# Substitutions in a minibinder against a Sulfolobaceae BFN domain

The surface covered by the binder, on a BFN domain-containing protein from Sulfolobaceae, was a largely hydrophobic patch where helices met strands. One strand offered its backbone for pairing, with charged side chains nearby.

Target sequence: MSQDNSEELIKVEKVEAFFYPIHGIPTMVLYLEDGREFKMFQIPPEIVIALNRLQEKRDYEELLRGDKRENIYDVLAFSSEIKDQLSKIINRVIINDVNEEYGVYIATVEFKFDGVIIEKQLIPSHAVFLAIVSNRPIYVKKNLVDEQEKQERKSGEDV

Starting minibinder, 63 residues: MSDFEINEKEKPFIIEGLFIGDLLGTIDLIKQGKSKEEILEFIISVAEEENKKYGVKYTIKEE

Predicted structure:
């Protein structure tokens, strides 16, 4: 009996962001509870820097290259008042769709109050960063993970 | 001249900034003790304006 779980969600256990070694492509990797990875390329470099600072990575100072100016993601990451406020209203983030015309993923941010749920679509790296700052869970739809894994097999085979 | 001449590279940042502003505005109304209906009125108003200007979508549900 086949299981049709196109709506099944996989929880993200860990998020890392870095500049990909060979070409410096700013990249975000979501480590999933089923042991798989979900990758997003060409994310904002400012998110890579801010996330590495937030995670206290020892090489984040090198990423700054002497530029100590704060960006908007630093403000979100290091304002305890903003983080506290966001944690009270953000419910979860779900990477749940693809815009087939442009081949880009879409995330939904849920926030709620008084039994009302409001959903907004964002670029996934933006949404994931908001979830991390707000200490709220992140999910990816299983079919997106399955499809990315399938395409990586085709693209990366026999390098 | 169009009022909405937005560079495609800038649009995602504008949308994120609007969303954060909407969240912080909602939180402020909650802190002021506004009713659910008053807060929904605010959200519907900003969602309509943002949809007109940027094509941004909000969805509102009951639990």
């Amino acid at each position: 009996m086949s299981q049709d779980n196109s709506e099944e969600l996989i929880k993200v256990e860990k998020v890392e962001a870095f500049f990909y070694p060979i070409h410096g492509i700013p990249t975000m990797v979501l480590y999933l509870e089923d042991g798989r990875e979900f990758k997003m390329f060409q994310i904002p470099p400012e998110i890579v820097i801010a996330l590495n600072r937030l995670q206290e990575k020892r090489d984040y100072e090198e990423l700054l290259r002497g530029d100590k100016r704060e960006n908007i993601y630093d403000v979100l990451a290091f304002s305890s008042e903003i983080k506290d406020q966001l944690s009270k209203i953000i419910n979860r983030v779900i990477i749940n769709d693809v815009n087939e015309e442009y081949g880009v993923y879409i995330a939904t941010v849920e926030f709620k109050f008084d039994g009302v749920i409001i959903e907004k679509q964002l670029i996934p790296s933006h949404a994931v960063f908001l979830a991390i700052v707000s200490n709220r869970p992140i999910y990816v739809k299983k079919n997106l993970v399955d499809e990315q894994e399938k395409q990586e097999r085709k693209s990366g085979e026999d390098v | 001249m169009s009022d909405f001449e937005i560079n495609e590279k800038e649009k995602p940042f504008i949308i994120e900034g609007l969303f954060i502003g909407d969240l912080l505005g909602t939180i402020d109304l909650i802190k002021q003790g506004k009713s659910k209906e008053e807060i929904l009125e605010f959200i519907i108003s900003v969602a309509e304006e943002e949809n007109k200007k940027y094509g941004v979508k909000y969805t509102i549900k009951e639990e």

All structures and binding outcomes described here were computational predictions, and none was tested experimentally.

The binder's first helix lay across the patch, its second covered target Phe111, Phe113, Val116 and Ile118, and its C-terminal strand paired with target Ile117 and Glu119. Each step introduced substitutions into the baseline, the best design up to that point, and was compared with it.

## Glu63Arg

The binder's terminal Glu63 formed a salt bridge with target Lys112 and touched Gly115 and Ile117. With arginine, predicted affinity was lower. The backbone hydrogen bond to Gly115 survived, but the salt bridge and Ile117 contact did not, suggesting that an acidic residue better suited the neighbouring lysine.

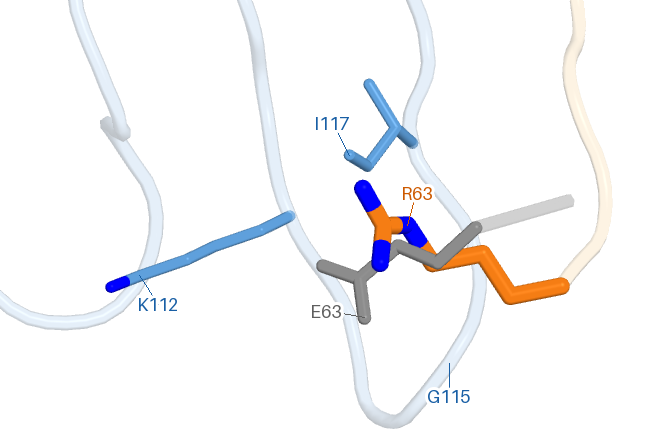
Glu63Arg beside target Lys112, Gly115 and Ile117, with the old side chain in gray, the new in orange and target residues in blue. Throughout, dashed lines are the polar contacts of just the one model drawn; the text follows the consensus of the predictions, so the two can differ.

## Pro12Lys/Phe19Leu

In the first helix, Pro12 touched target Ile123, while Phe19 sat among target Val109, Phe111, Lys120, Leu122 and Leu130. The variant was expected to be a weaker binder. Lys12 still reached Ile123, but Leu19 retained only Leu122 and Leu130. Leucine probably underfilled the pocket, although its effect was not isolated.

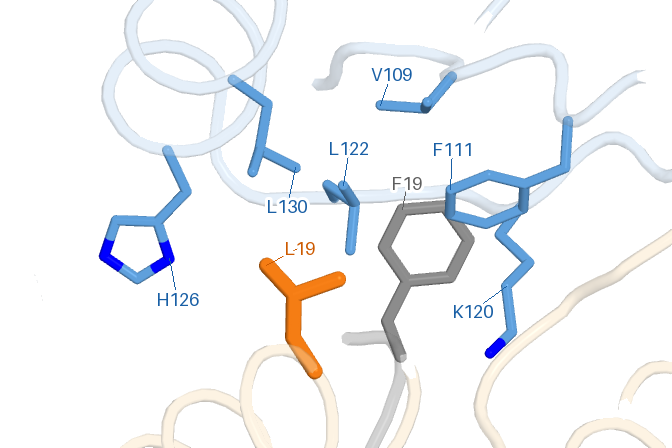
Phe19Leu among target Val109, Phe111, Lys120, Leu122 and Leu130.

## Thr26Val/Lys57Glu/Glu63Phe

Binder Thr26 rested on target Ile89 and Phe113, loop residue Lys57 grazed the target strand, and Glu63 paired with target Lys112. Predicted affinity fell, and the complex could not be modelled reliably. Removing the terminal salt bridge may again have contributed.

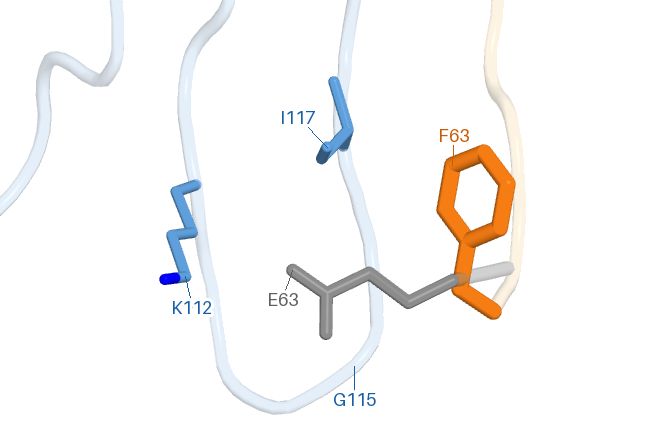
Glu63Phe with target Lys112, Gly115 and Ile117.

## Phe19Leu/Thr26Ile/Glu62Ile

Binder Phe19 occupied its pocket, Thr26 met target Ile89 and Phe113, and Glu62 lay at the margin of target Gly115 and Val116. Replacing them together lowered predicted affinity. No dependable structure emerged to explain this, though the result agreed with the earlier step containing Leu19.

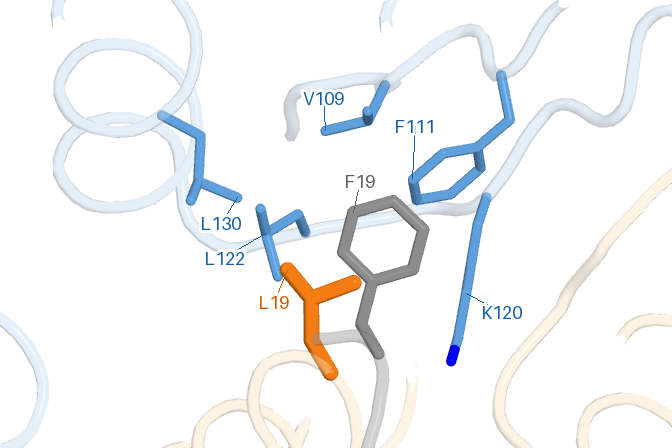
Phe19Leu with target Val109, Phe111, Lys120, Leu122 and Leu130.

## Gly17Ala/Val56Ser

Gly17, in the first helix, had no persistent target contact, and loop residue Val56 leaned on target Lys120. Predicted affinity was higher, and this design replaced the starting sequence as the baseline. Ser56 hydrogen-bonded to Lys120, while Ala17 remained off the interface. Either the new bond or alanine's greater helix propensity could have been responsible.

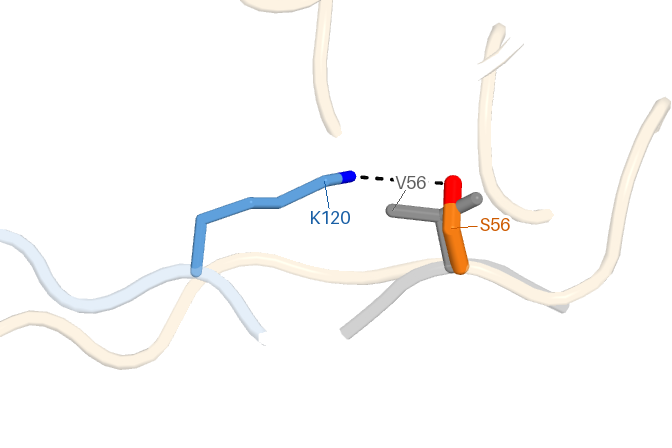
Val56Ser beside target Lys120.

## Phe19Val/Leu23Ser

One helical turn from the pocket-filling Phe19, binder Leu23 contacted target Leu86, Ile90 and Phe111. The double substitution was expected to give a much weaker binder. Its placement was uncertain, but shrinking both side chains and making one polar presumably removed much of the central hydrophobic surface.

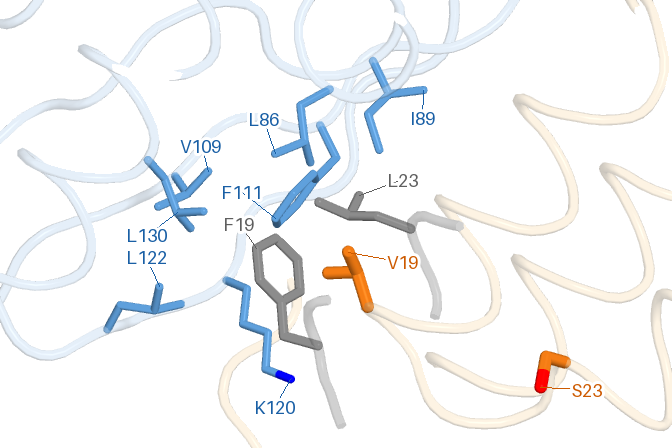
Phe19Val/Leu23Ser with target residues including Leu86, Phe111 and Leu130.

## Thr59Ile

Thr59, in the binder's strand, shared a backbone hydrogen bond with target Glu119. Isoleucine lowered predicted affinity. That bond persisted and binder Lys57 gained one to target Gln121, but binder Glu50 lost its salt bridge to target Lys120, a possible indirect cause.

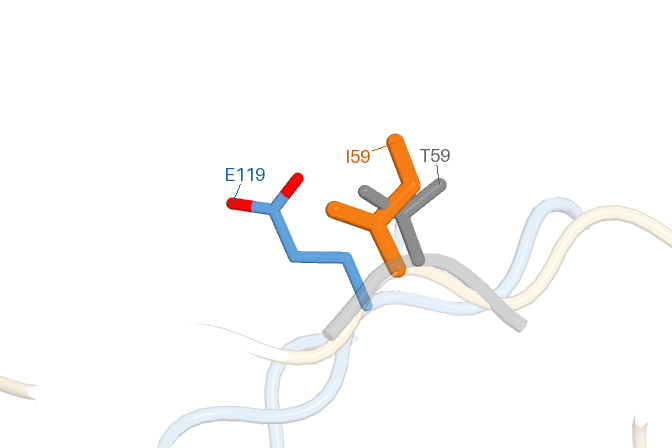
Thr59Ile beside target Glu119.

## Phe19Tyr/Ile39Arg/Glu62Gln

Binder Phe19 filled its pocket, Ile39 in the second helix touched target Phe113, and Glu62 was peripheral. Predicted affinity dropped sharply, with no trustworthy model of the complex. A hydroxyl at position 19 or a charge at 39 could each have been costly to bury.

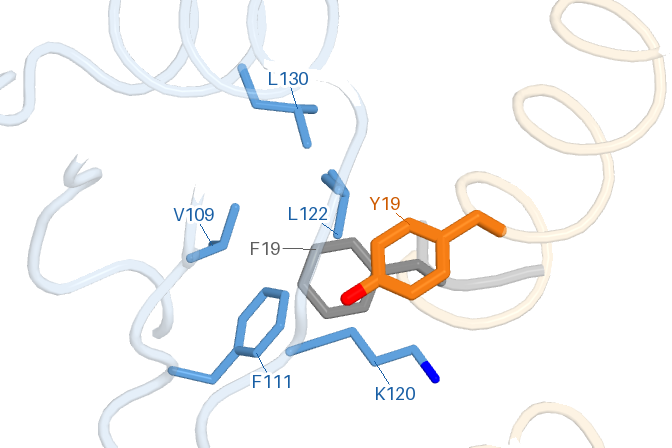
Phe19Tyr with target Val109, Phe111, Lys120, Leu122 and Leu130.

## Ser56Gln

Binder Ser56 hydrogen-bonded to target Lys120. The glutamine variant was expected to bind more weakly. It bonded instead to the backbone of target Gln121, and binder Phe19 and Leu23 lost contact with target Phe111 and Ile90, respectively. A short polar side chain appeared to fit this loop better.

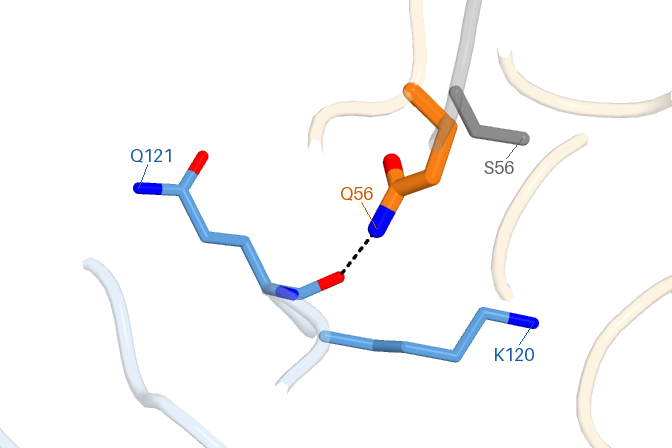
Ser56Gln beside target Lys120 and Gln121.

## Glu16Trp/Lys61Trp

Glu16, in the first helix, hydrogen-bonded to target Tyr73 and His126, and strand residue Lys61 formed a salt bridge with target Glu119. Predicted affinity was essentially unchanged, so the baseline stayed. Trp16 lay against target Ile72, Tyr73, Leu76 and His126, bonding to the backbone of the last, while Trp61 kept the strand pairing without the salt bridge. A gain at one site may have offset a loss at the other.

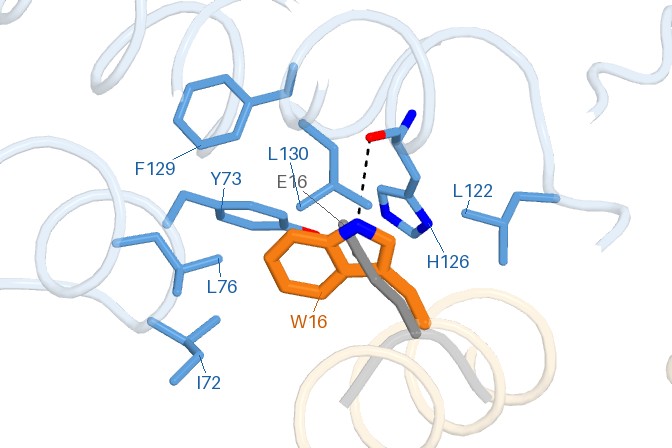
Glu16Trp among target residues including Ile72, Tyr73, Leu76 and His126.

## Ile39Phe

Binder Ile39 rested against target Phe113. This substitution alone made predicted affinity far lower, and no reliable binding arrangement was found. Hydrophobicity was evidently insufficient, perhaps because the rigid ring was too bulky for the space.

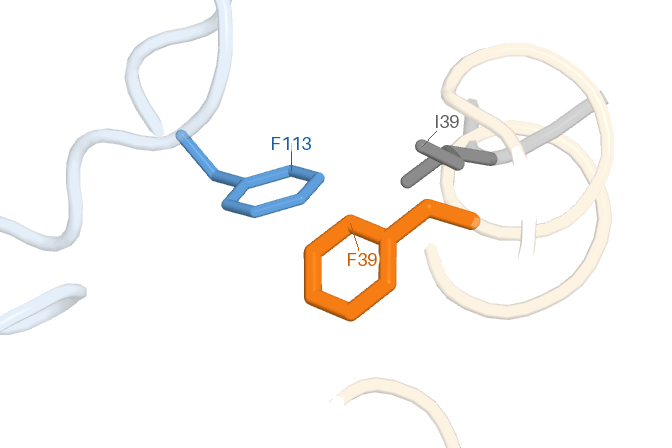
Ile39Phe with target Phe113.

## Leu23Met/Leu24Ile/Ile43Leu

Binder Leu23 contacted target Leu86, Ile90 and Phe111, Leu24 skimmed the helix around target Gln85, and Ile43 covered target Phe111, Phe113 and Ile118. A much weaker binder was predicted. The binder shifted, Met23 made only glancing contacts, and Leu43 lost Ile118. Since all three substitutions preserved hydrophobicity, side-chain shape probably mattered.

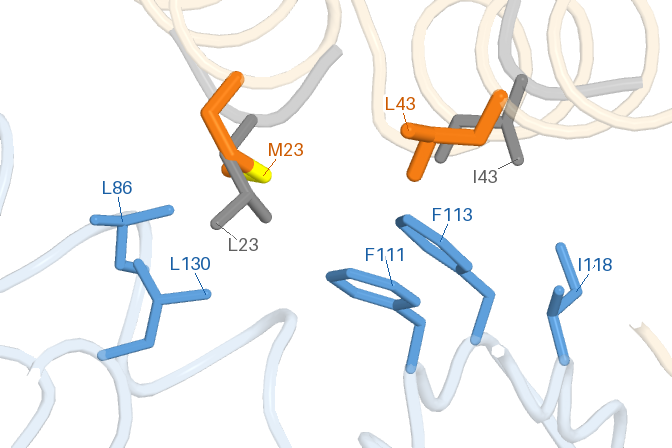
Leu23Met/Ile43Leu, with the old binder superimposed on the new pose, near target Leu86, Phe111, Phe113, Ile118 and Leu130.

## Lys61Asn

Binder Lys61 paired with the backbone of target Ile117 and formed the salt bridge to Glu119. Asparagine greatly reduced predicted affinity. Only the backbone bond remained, and several first-helix contacts disappeared. Lysine's charge and reach both plausibly helped; the earlier tryptophan also lacked the charge, but lay against Ile117 and was accompanied by Trp16.

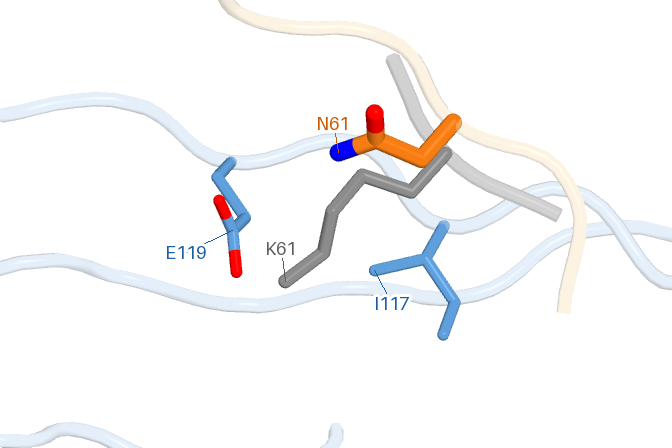
Lys61Asn beside target Ile117 and Glu119.

## Gly21Ala/Ala47Ser/Thr59Ile

Gly21 and Ala47, in the binder's first and second helices, had no lasting target contacts, while Thr59 paired with target Glu119. The combination was expected to be a stronger binder and became the baseline. Contacts were unchanged and offered no explanation. Because Thr59Ile alone had been unfavorable, the gain probably depended on one or both helical substitutions, perhaps through Ala21 stabilizing its helix.

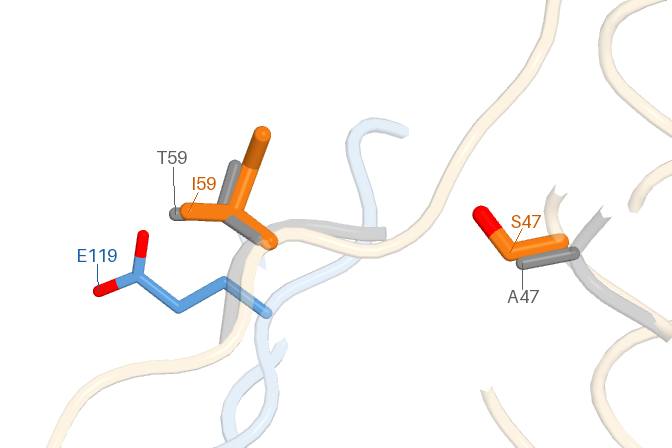
Thr59Ile and Ala47Ser with target Glu119.

## Tyr58Leu

Tyr58, in the binder's loop, lay against target Phe111, Ile118 and Lys120. Predicted affinity was far lower with leucine. Leu58 merely brushed Ile118, and binder Ser56 lost its bond to Lys120. The aromatic ring probably both covered the target strands and positioned the loop.

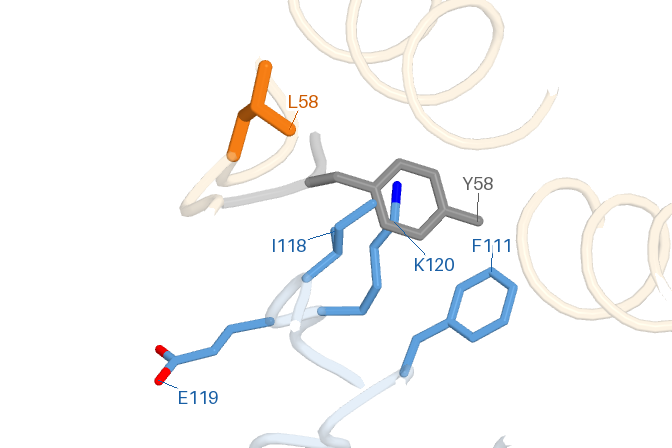
Tyr58Leu near target Phe111, Ile118, Glu119 and Lys120.

## Glu16Leu

Binder Glu16 still hydrogen-bonded to target Tyr73 and His126. Leucine raised predicted affinity and was carried forward. It gave up those bonds and nestled against target Ile72, His126 and Leu130. At this largely nonpolar site, hydrophobic packing apparently outweighed hydrogen bonds from a carboxylate that was costly to desolvate.

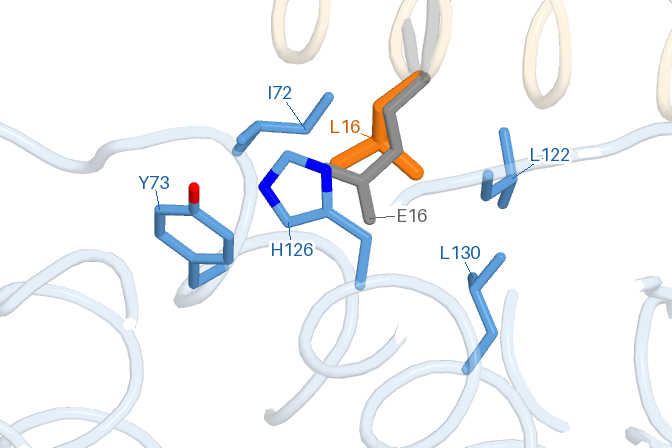
Glu16Leu among target Ile72, Tyr73, Leu122, His126 and Leu130.

## Ile30Val

Ile30, late in the first helix, touched target Phe113. Predicted affinity was about the same with valine, and the baseline kept isoleucine. Val30 made no consistent target contact, suggesting that this interaction contributed little.

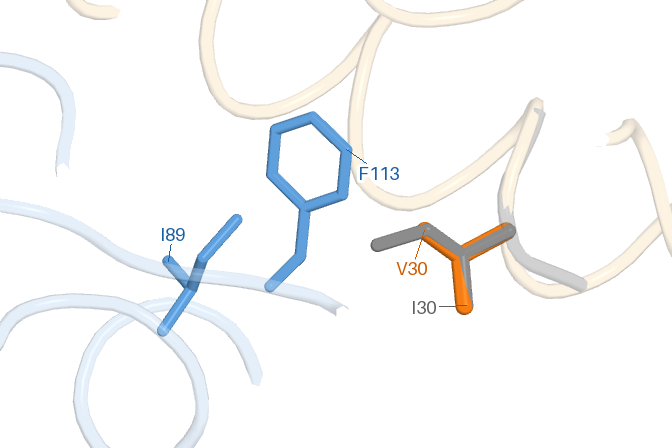
Ile30Val near target Ile89 and Phe113.

## Phe13Tyr/Leu16Val/Ile27Ala

Along the first helix, Phe13 touched target Pro44, Tyr73 and His126, Leu16 met target Ile72, His126 and Leu130, and Ile27 covered target Gln85 and Ile89. The variant was expected to be a weaker binder. Tyr13 gained a hydrogen bond to target Glu46 but lost His126, Val16 retained only His126, and Ala27 scarcely reached its partners. Lost packing probably outweighed the new bond.

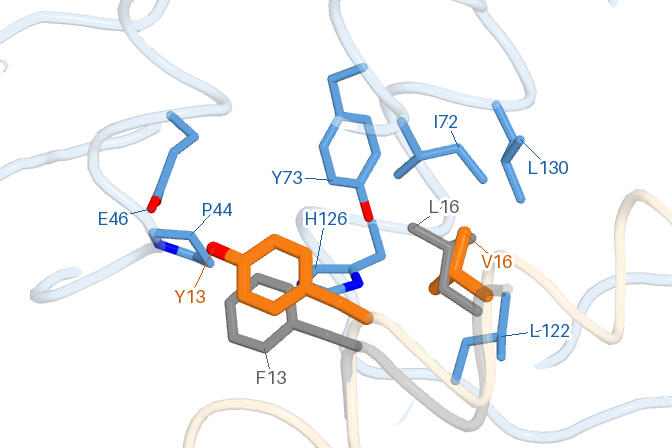
Phe13Tyr/Leu16Val near target Pro44, Glu46, Ile72, Tyr73, His126 and Leu130.

## Leu16Phe/Ile60Met/Glu62Tyr

Binder Leu16 contacted target Ile72, His126 and Leu130, while strand residues Ile60 and Glu62 only grazed the region around target Val116. Predicted affinity held level, and the substitutions were not retained. Phe16 added target Tyr73, Leu76 and Leu122 but lost Leu130, Met60 stayed marginal, and Tyr62 settled against Val116. The contacts did not explain why broader coverage brought no net gain.

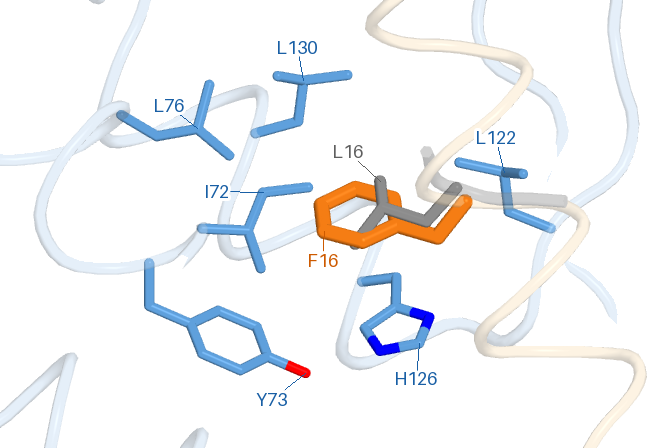
Leu16Phe among target Ile72, Tyr73, Leu76, Leu122, His126 and Leu130.

## Gly17Ala/Val56Ser, Gly21Ala/Ala47Ser/Thr59Ile and Glu16Leu combined

The best design carried these six substitutions. Its predicted affinity was far higher than that of the starting design, and its interface was modelled with confidence.

Final sequence: MSDFEINEKEKPFIILALFIADLLGTIDLIKQGKSKEEILEFIISVSEEENKKYGSKYIIKEE

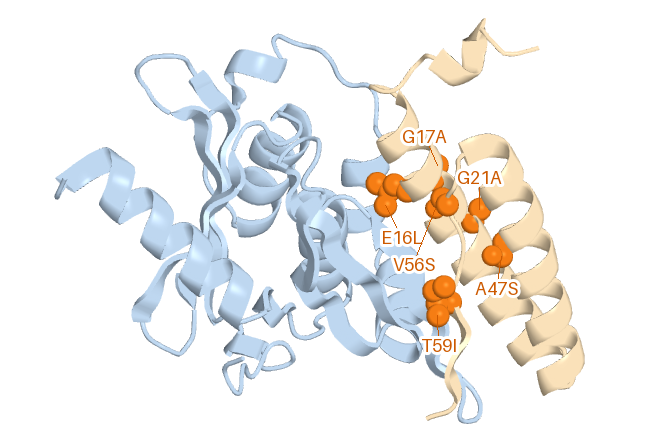
The final complex, with the target in pale blue, the binder in pale orange and side chains differing from the start as orange spheres.

The predictions favored a closely fitted hydrophobic core built from binder Phe19, Leu23, Ile39, Ile43 and Tyr58, facing the target surface around Phe111, Phe113, Ile118 and Leu130. Single substitutions supported tyrosine over leucine at 58, isoleucine over phenylalanine at 39, and leucine over glutamate at 16, where aromatic residues also appeared tolerable. Evidence for keeping Phe19, Leu23 and Ile43 came only from combined substitutions.

Around this core, the predictions favored strand pairing flanked by complementary charges, with binder Lys61 opposite target Glu119 and binder Glu63 opposite target Lys112. A short polar residue at binder position 56 and alanines replacing the helical glycines at 17 and 21 accompanied gains, although their individual contributions remained unresolved. The changes to avoid were shrinking, reshaping or adding polarity to the core side chains, and removing the charge pairs along the strand.